# Side-chain changes at the interface of a minibinder with PqqD

The target is coenzyme PQQ synthesis protein D (PqqD) from Bacillaceae, a small peptide chaperone in the biosynthesis of pyrroloquinoline quinone. Its binding site lies on a set of β-strands and their adjoining loops. The binder is a helical protein of 93 residues.

Target sequence: METYIRQADLEAIEMEGSWVILNPNDYTVTKLNALGSVCWELLTKEQSVQSLTEQIQKDFEVSSEIVQNDITQFLGELMDAGLITK

Starting binder sequence: MTKKELLETLEEFEKSIDSKDYEELIKGIEELIDKAEELQKEDKKLSKFIQKLLRLMLDYLKENGEKNDENLEKFKKRLKKAIKIIKKKIKEN

Predicted complex (target, then binder):
Amino acid sequence: METYIRQADLEAIEMEGSWVILNPNDYTVTKLNALGSVCWELLTKEQSVQSLTEQIQKDFEVSSEIVQNDITQFLGELMDAGLITK
Amino acid sequence: MTKKELLETLEEFEKSIDSKDYEELIKGIEELIDKAEELQKEDKKLSKFIQKLLRLMLDYLKENGEKNDENLEKFKKRLKKAIKIIKKKIKEN
């Protein structure tokens, strides 16, 4: 089971439940949508796609398949941006 | 525009954030973006980073900051954090 966690030492600004993540080493600024921002908050601890899905599905009343697919794509995007690690 | 001059401008702006209204904040951030663009000649990557961050803050302010005083005060706190991050990055370079 693969788990993910936020990279250490990133700066972030929270705006009404949305996050802007700053990677000053790469000079990148990443704005997260609502789902991505919830994932970002949970990723202070190691999380799997399954554990994120269970926590998010509870709050949003959406099918687990839809949530899991969106989370999987989102985690891929964060990995590509260097914002999380396995 | 040099890194030192931009840093001084950011410090002056930061001190005045609490006294600015919605329209004054928009104008102030727009001016900072223009000055950050001028930094491009000295440090292109830093210039783009600062411009991108300030543009995101400006867009958020335009979309949400006029609605009520509470939202504007929350935005001011976030803007101060953004300015502090920019200042720290300038000092590290």
């Amino acid at each position: 089971m693969e788990t993910y966690i936020r990279q250490a030492d990133l700066e972030a600004i929270e705006m009404e439940g949305s996050w802007v993540i700053l990677n000053p080493n790469d000079y990148t600024v990443t704005k997260l949508n609502a789902l991505g921002s919830v994932c970002w908050e949970l990723l202070t601890k190691e999380q799997s796609v399954q554990s994120l899905t269970e926590q998010i599905q509870k709050d949003f009343e959406v099918s687990s398949e839809i949530v899991q697919n969106d989370i999987t794509q989102f985690l891929g995007e964060l990995m590509d941006a260097g914002l999380i690690t396995k | 525009m040099t890194k030192k001059e931009l840093l001084e401008t950011l410090e002056e702006f930061e001190k005045s954030i609490d006294s600015k209204d919605y329209e004054e904040l928009i104008k102030g951030i727009e001016e900072l973006i223009d000055k950050a663009e001028e930094l491009q000649k000295e440090d292109k990557k830093l210039s783009k980073f600062i411009q991108k961050l300030l543009r995101l803050m400006l867009d958020y302010l335009k979309e949400n900051g006029e609605k009520n005083d509470e939202n504007l005060e929350k935005f001011k706190k976030r803007l101060k954090k953004a300015i502090k991050i920019i200042k720290k990055k300038i000092k590290e370079n």

The site combines nonpolar target residues (Ile13, Met15, Val20, Leu22, Pro24, Tyr27, Val29) with acidic ones (Glu11, Glu14, Glu16). Binder helix 3 covers much of the nonpolar surface, while helix 4 runs along the strand from Glu11 to Met15.

All structures and outcomes here are computed, and none is confirmed by experiment. Every mutation is in the binder, and each mutant is compared with the parent, the best design up to that point.

## Helix 3 and the nonpolar face

Phe49→Met + Tyr60→Thr leaves predicted affinity essentially unchanged, and the parent stays. Phe49 lies against target Tyr27, Thr28 and Val29, whereas the flexible methionine meets Leu22 and Tyr27. The short Thr60 only grazes target Met15, and some neighboring contacts are lost, so the interface appears to tolerate a little repacking.

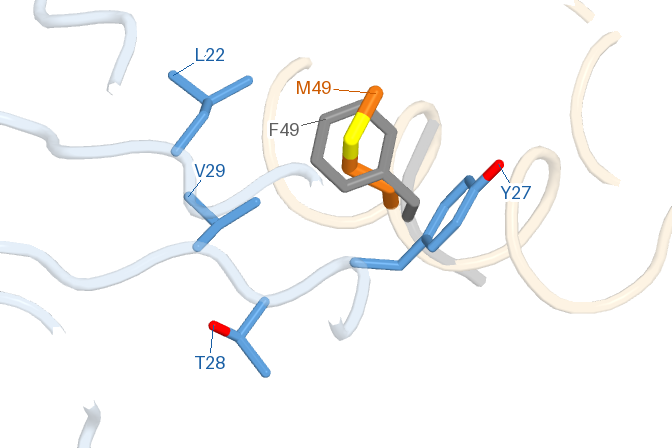
Phe49→Met beside target Leu22, Tyr27, Thr28 and Val29, with the old side chain gray, the new one orange and target residues blue. Dashes in these pictures mark polar contacts in a single prediction; only those that persist from model to model count as bonds in the text.

Leu46→Met + Leu53→His + Lys88→Arg is predicted to bind far worse and is discarded. In the parent, Leu46 touches target Tyr27, Leu53 touches Leu22, and Lys88 forms a salt bridge with Glu11. The mutant cannot be placed reliably. A polar histidine facing Leu22 is a plausible cause, although it is not tested alone.

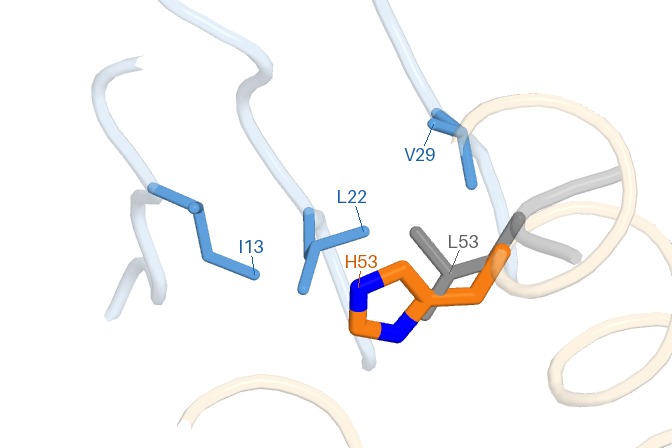
Leu53→His with target Ile13, Leu22 and Val29.

With Phe49→Tyr + Leu53→Tyr + Asn93→Gln, the modelled interface deteriorates sharply, and the parent is kept. No dependable binding geometry emerges. Both tyrosines bring hydroxyls to the largely nonpolar surface around target Leu22, where burying them may be costly. Gln93 also lengthens the side chain that hydrogen-bonds to target Tyr27.

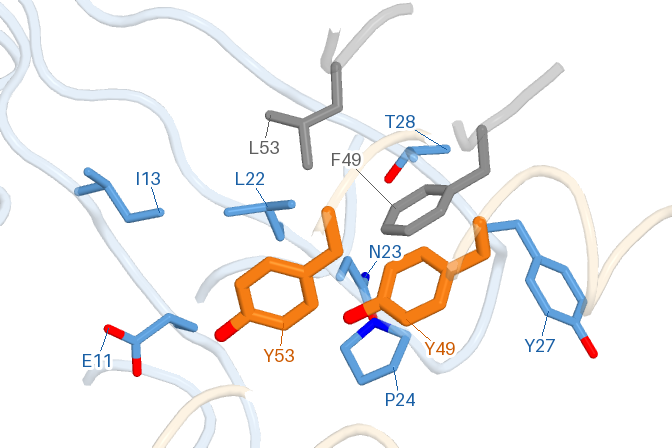
Phe49→Tyr + Leu53→Tyr near target Ile13, Leu22, Pro24 and Tyr27.

## Helix 4, the acidic edge and adjacent packing

Phe49→Ile + Lys74→Arg + Arg78→Gly lowers predicted affinity and is not retained. The parent's Arg78 lies along target Ile13 to Met15, hydrogen-bonds to the Glu14 backbone and pairs with Glu14 and Glu16. Glycine offers no side chain for this and tends to weaken helices. That may contribute, but the mutant's position on the target is uncertain.

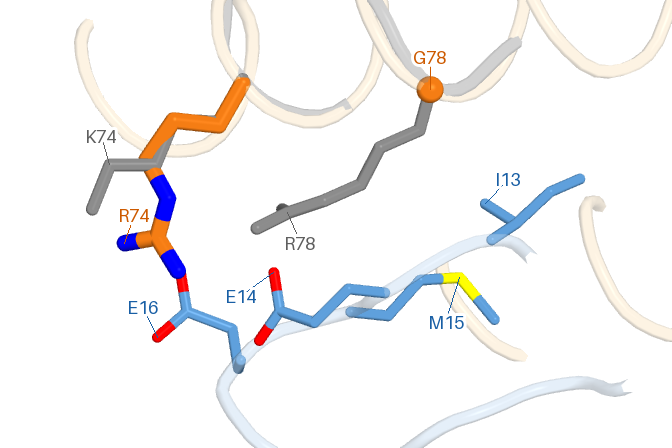
Arg78→Gly + Lys74→Arg, laid onto the parent's pose, with target Ile13, Glu14, Met15 and Glu16.

For Leu56→Tyr + Lys81→Ile + Asn93→Val, the modelled interaction gets weaker, so the parent stands. A large ring replaces the leucine beside target Val29, and nonpolar side chains replace those that hydrogen-bond to the target's Ala12 backbone and Tyr27. Without a trustworthy model of the complex, crowding cannot be separated from lost polar contacts.

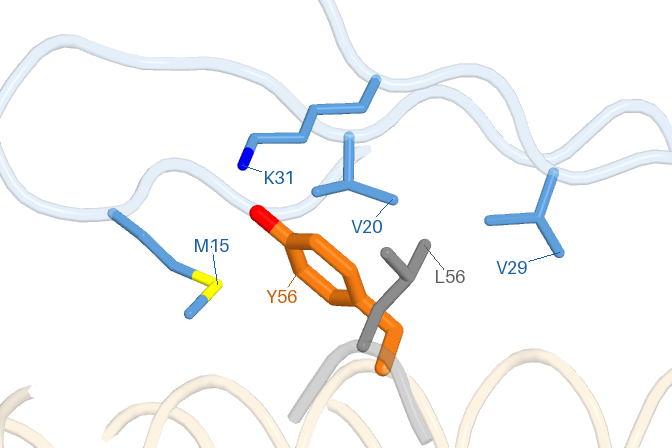
Leu56→Tyr with target Met15, Val20, Val29 and Lys31.

Met1→Ser + Lys74→Arg is predicted to bind better and becomes the parent. Position 1 has no persistent target contact with either residue, while Arg74 keeps the lysine's salt bridge to target Glu16. The broader guanidinium group may engage the carboxylate more favorably, but the contacts alone do not explain the gain.

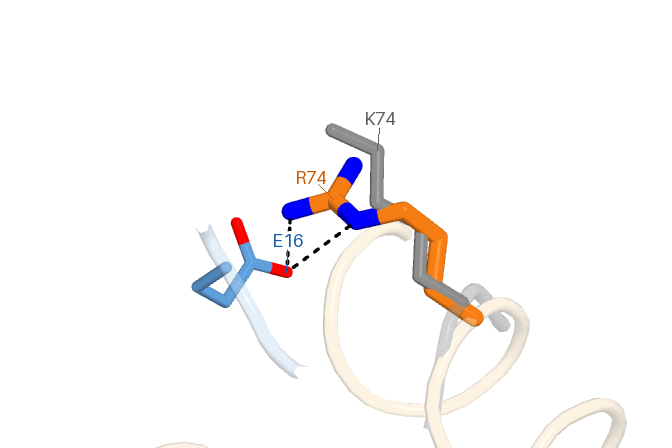
Lys74→Arg with target Glu16.

Leu53→Phe + Leu56→Ile + Lys81→Gln is predicted to destabilize the complex and is set aside. Phe53 reaches target Ile13 as well as Leu22, and Ile56 sits more firmly against Val20 and Val29. However, Gln81 lacks the lysine's hydrogen bond to the target's Ala12 backbone, and binder Arg78 loses its salt bridge to Glu16. In this background, the polar losses may outweigh the added packing.

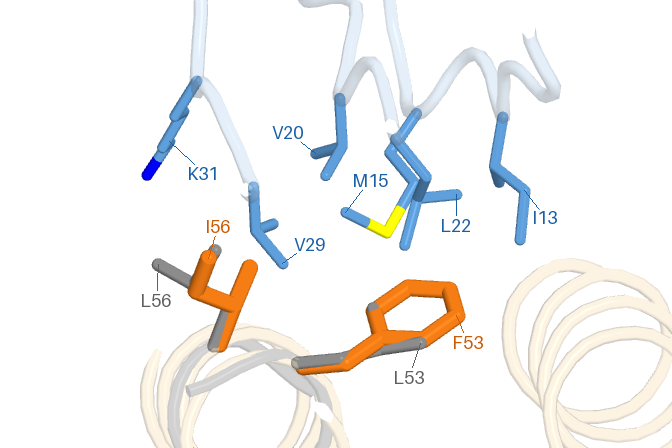
Leu53→Phe + Leu56→Ile with target Ile13, Val20, Leu22 and Val29.

## The center and rim of the site

Predicted affinity falls with Phe49→Leu + Arg74→Leu, and neither mutation is kept. In this parent, the Phe49 ring spans target Leu22, Pro24 and Tyr27 to Val29. Leucine offers less surface there, and at position 74 it cannot pair with target Glu16. Either could matter, since the mutant's binding mode is unresolved.

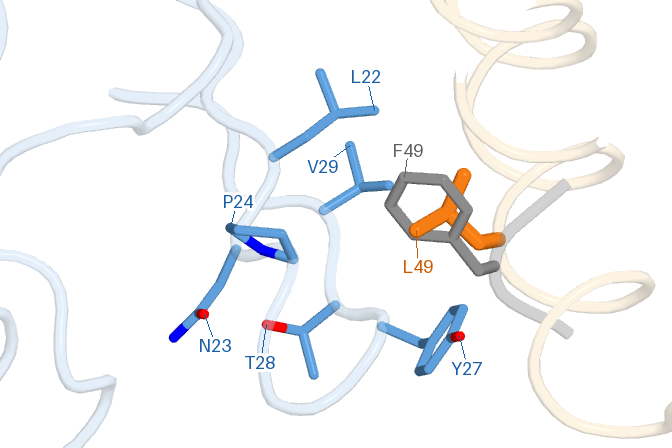
Phe49→Leu with target Leu22, Pro24, Tyr27, Thr28 and Val29.

Phe49→Asn + Leu53→Tyr + Arg74→Tyr makes the modelled interaction much weaker and is dropped. The binder has no well-defined placement. The charge facing target Glu16 is gone, and both residues beside target Leu22 now carry polar groups, which probably suit that hydrophobic patch poorly.

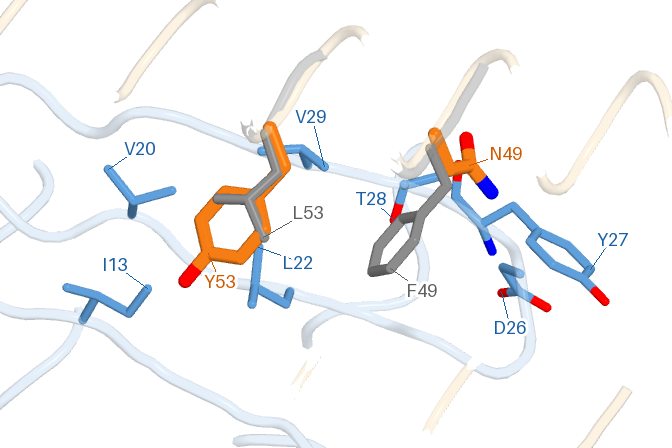
Phe49→Asn + Leu53→Tyr, laid onto the parent's pose, with target Ile13, Leu22, Tyr27 and Val29.

Leu46→Lys + Leu53→Met + Lys81→Arg is predicted to destabilize the complex severely, leaving the parent in place. Lys46 puts a charge where leucine meets target Tyr27, Met53 alters the shape facing Leu22, and Arg81 enlarges the group beside the Ala12 backbone. The predicted geometry is too uncertain to identify a cause.

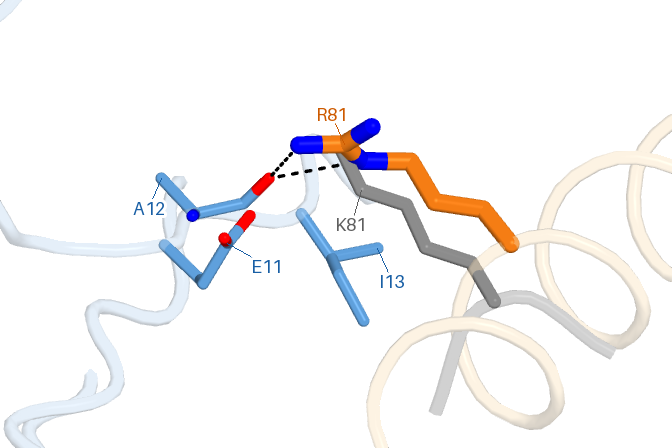
Lys81→Arg with target Glu11, Ala12 and Ile13.

Tyr60→Asp + Asn64→Asp + Arg74→Asp is predicted to bind about as well as the parent and is not adopted. Asp60 still touches target Met15 but no longer Glu16, and position 64 remains out of steady contact. Asp74 disengages, and binder Arg78 and Lys88 also lose their salt bridges. The contacts do not explain this tolerance, which suggests that the ion pairs are not individually essential.

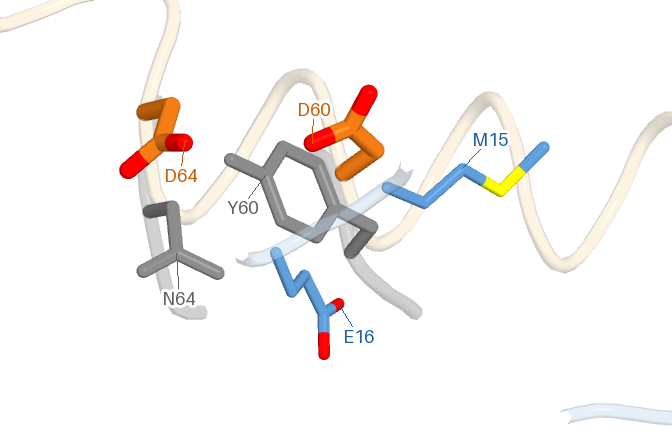
Tyr60→Asp + Asn64→Asp with target Met15 and Glu16.

The modelled interface deteriorates greatly with Phe49→Val + Tyr60→His + Lys89→Asp, and the parent remains. No reliable arrangement of the complex is found. Valine is short and a poor helix former, so it may fail to cover the patch around target Tyr27. His60 changes the ring over target Met15, and Asp89 cannot donate the lysine's hydrogen bond to the Pro24 backbone.

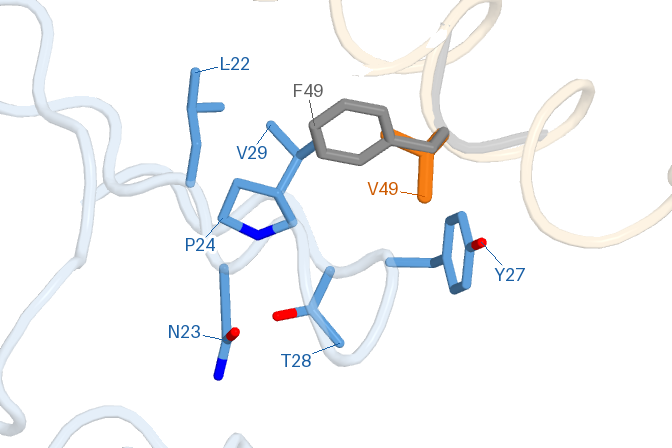
Phe49→Val, laid onto the parent's pose, with target Leu22, Pro24, Tyr27 and Val29.

Leu46→Met + Leu53→Trp causes a steep fall in predicted affinity and is rejected. How this mutant docks is unclear. The indole may be too bulky for the space beside target Leu22. However, Met46, which replaces the leucine next to target Tyr27, also appears in an earlier heavy loss and could share responsibility.

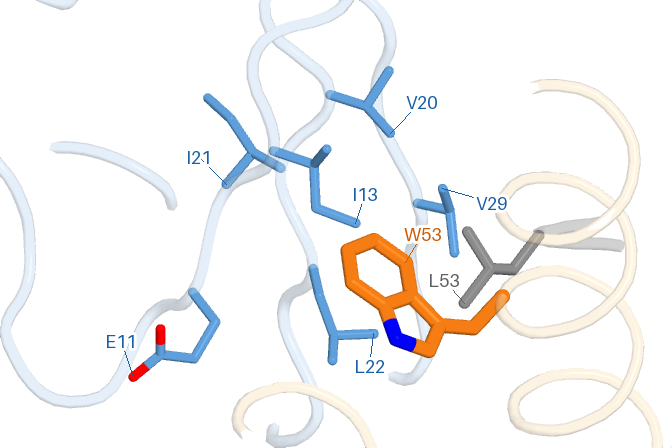
Leu53→Trp with target Ile13, Val20, Leu22 and Val29.

## The binder's C-terminal end and the target's Pro24 loop

With Phe49→Met + Arg78→Val + Lys89→Tyr, the modelled interface improves, and this mutant becomes the parent. Met49 retains only target Tyr27, and Val78 retains only Met15, giving up the arginine's polar contacts. Tyr89 exchanges a hydrogen bond to the target's Pro24 backbone for contact with Glu11, Leu22 and Pro24, while binder Leu56 settles against Val20. The new packing may compensate, but binder Leu53 and Ile85 both leave Leu22, so the contacts account poorly for the gain.

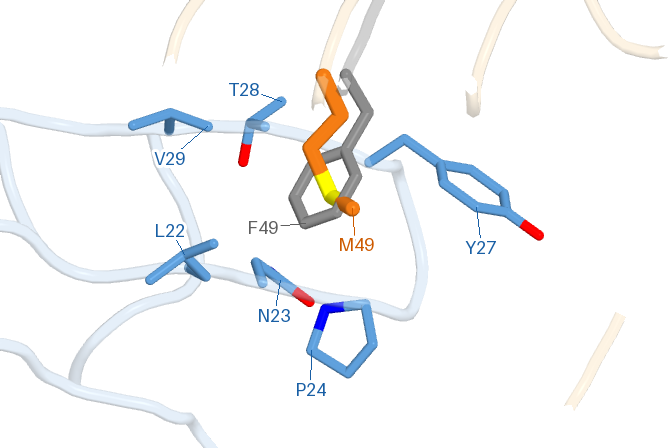
Phe49→Met with target Leu22, Pro24, Tyr27, Thr28 and Val29.

Lys81→Gln + Tyr89→Gln + Asn93→Ser raises predicted affinity and is carried forward. Gln81 loses the hydrogen bond to the target's Ala12 backbone and only brushes Ile13. Gln89 keeps just Pro24, and Ser93 lets go of Tyr27. Meanwhile, binder Met49 and Leu53 regain target Leu22, suggesting that smaller side chains at this end allow helix 3 to seat better.

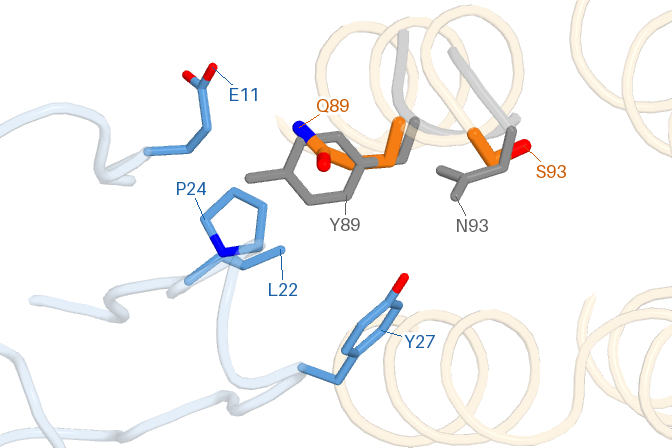
Tyr89→Gln + Asn93→Ser with target Glu11, Leu22, Pro24 and Tyr27.

Lys45→Arg + Leu46→Ala + Gln89→Met is predicted to bind worse, so the parent is retained. Arg45 still rests against target Tyr27, and Ala46, like the leucine, hardly reaches it. Met89 leaves target Pro24 for a faint contact with Leu22, although binder Met49 picks up Pro24. These small shifts do not clearly explain the loss, and alanine may instead weaken the binder's own packing.

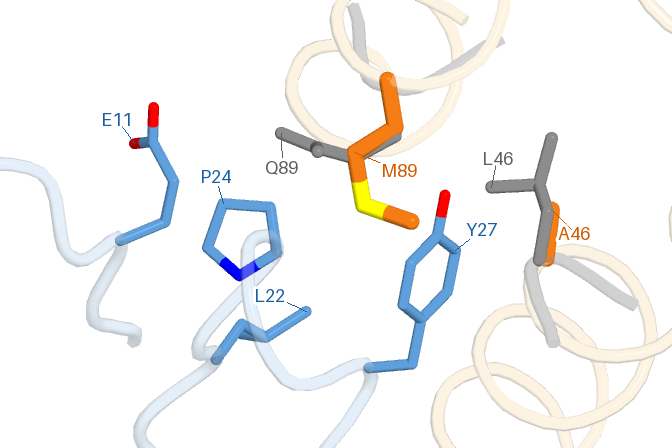
Gln89→Met + Leu46→Ala with target Glu11, Leu22, Pro24 and Tyr27.

## The hydrophobic center and its flanking strands

Leu53→Phe + Leu56→Ile + Val78→Lys is predicted to stabilize the complex and gives a new parent. Phe53 extends the leucine's contacts with target Ile13 and Leu22 to Val20 and Val29, while Ile56 keeps Val20. Lys78 lies along target Ile13 and Met15, and restores the backbone hydrogen bond and salt bridge to Glu14. Binder Phe75 and Lys88 gain packing, although Tyr60, Ile85 and Gln89 lose contacts. Phe53, Ile56 and Gln81 also occur together in an earlier unfavorable mutant, so their value appears to depend on the surrounding residues.

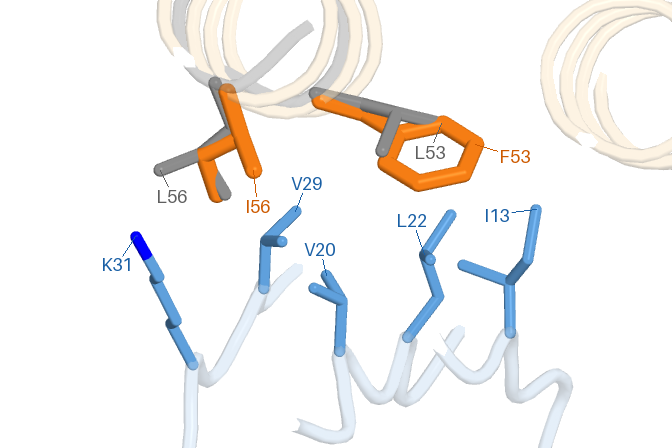
Leu53→Phe + Leu56→Ile with target Ile13, Val20, Leu22 and Val29.

The modelled interaction weakens with Leu46→Phe + Phe53→Tyr + Lys78→Arg, and the parent is kept. Phe46 still touches target Tyr27, and Tyr53 meets the same nonpolar residues as the phenylalanine. Arg78 preserves the bonds to target Glu14 but loses Ile13, while binder Gln89 gains Leu22 and Pro24. With so much conserved, a hydroxyl in hydrophobic surroundings is a likely liability, consistent with the other Tyr53 mutants.

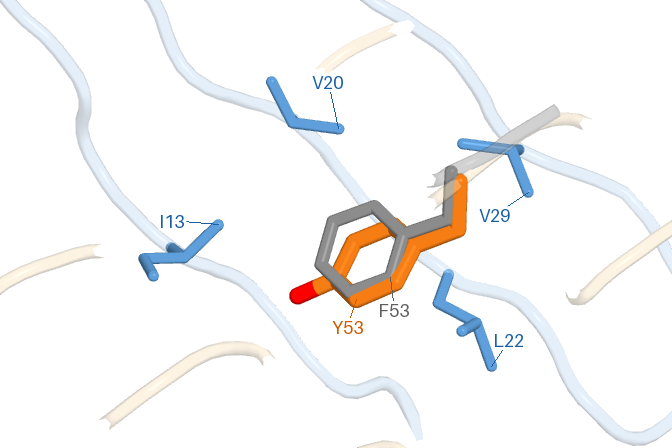
Phe53→Tyr with target Ile13, Val20, Leu22 and Val29.

Lys52→Ile + Arg74→Asn + Ile85→Arg is predicted to bind far worse and is not kept. Ile52 still touches target Val29 but cannot make the lysine's hydrogen bond to its backbone, and Asn74 loses the salt bridge to Glu16. Arg85 stays against target Glu11, adds Ile13 and hydrogen-bonds to the Ala12 backbone, and binder Tyr60 regains a bond to Glu16. Because removing the position 74 salt bridge is tolerated in an earlier mutant, the lost backbone bond or the charge beside Ile13 may matter more.

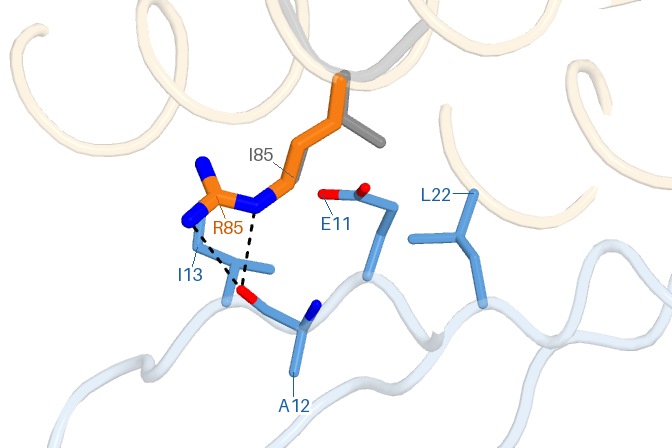
Ile85→Arg with target Glu11, Ala12, Ile13 and Leu22.

## The resulting interface

The best design is the parent produced by Leu53→Phe + Leu56→Ile + Val78→Lys. Relative to the start, it carries Met1→Ser + Phe49→Met + Leu53→Phe + Leu56→Ile + Lys74→Arg + Arg78→Lys + Lys81→Gln + Lys89→Gln + Asn93→Ser. It is predicted to bind far better than the starting design, and its interface is modelled with confidence.

Final binder sequence: STKKELLETLEEFEKSIDSKDYEELIKGIEELIDKAEELQKEDKKLSKMIQKFLRIMLDYLKENGEKNDENLERFKKKLKQAIKIIKKQIKES

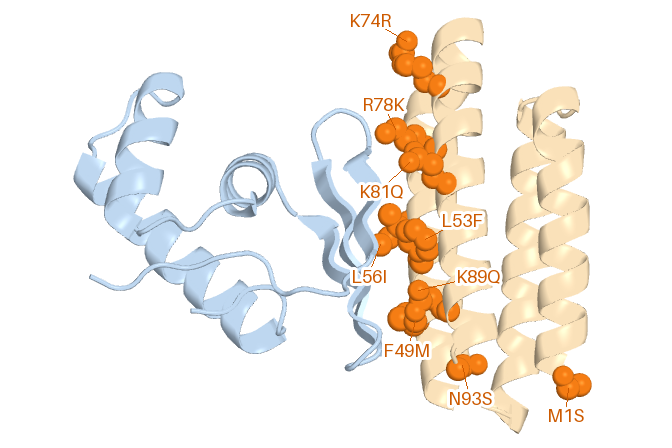
The whole final complex, with the target pale blue, the binder pale orange and side chains that differ from the start as orange spheres.

## What the predictions favor at this site

No mutation is tested alone, so these preferences are inferred from combinations. The predictions chiefly favor nonpolar cover of target Ile13, Val20, Leu22 and Val29. Binder position 53 is central and takes leucine or, with suitable neighbors, phenylalanine. Methionine or phenylalanine fits position 49, beside target Leu22 and Tyr27, and leucine or isoleucine fits position 56, beside Val20. Binder Lys45 and Leu46 flank target Tyr27, while Met57, Tyr60 and Phe75 surround Met15.

Along the acidic edge, the favored design places binder Arg74 at Glu16, Lys78 at Glu14, and Ile85 and Lys88 at Glu11. Binder Lys52 and Lys78 also hydrogen-bond to the target backbone. The salt bridges appear more negotiable than the central packing, and the modest polar side chains Gln81, Gln89 and Ser93 suffice at the C-terminal end.

The predictions argue against tyrosine, histidine, tryptophan or methionine at binder position 53, and against tyrosine, asparagine or branched aliphatic residues at 49. Every mutant that replaces Leu46 also fares worse, as does the one that replaces Lys52 and Ile85, so these are best left in place.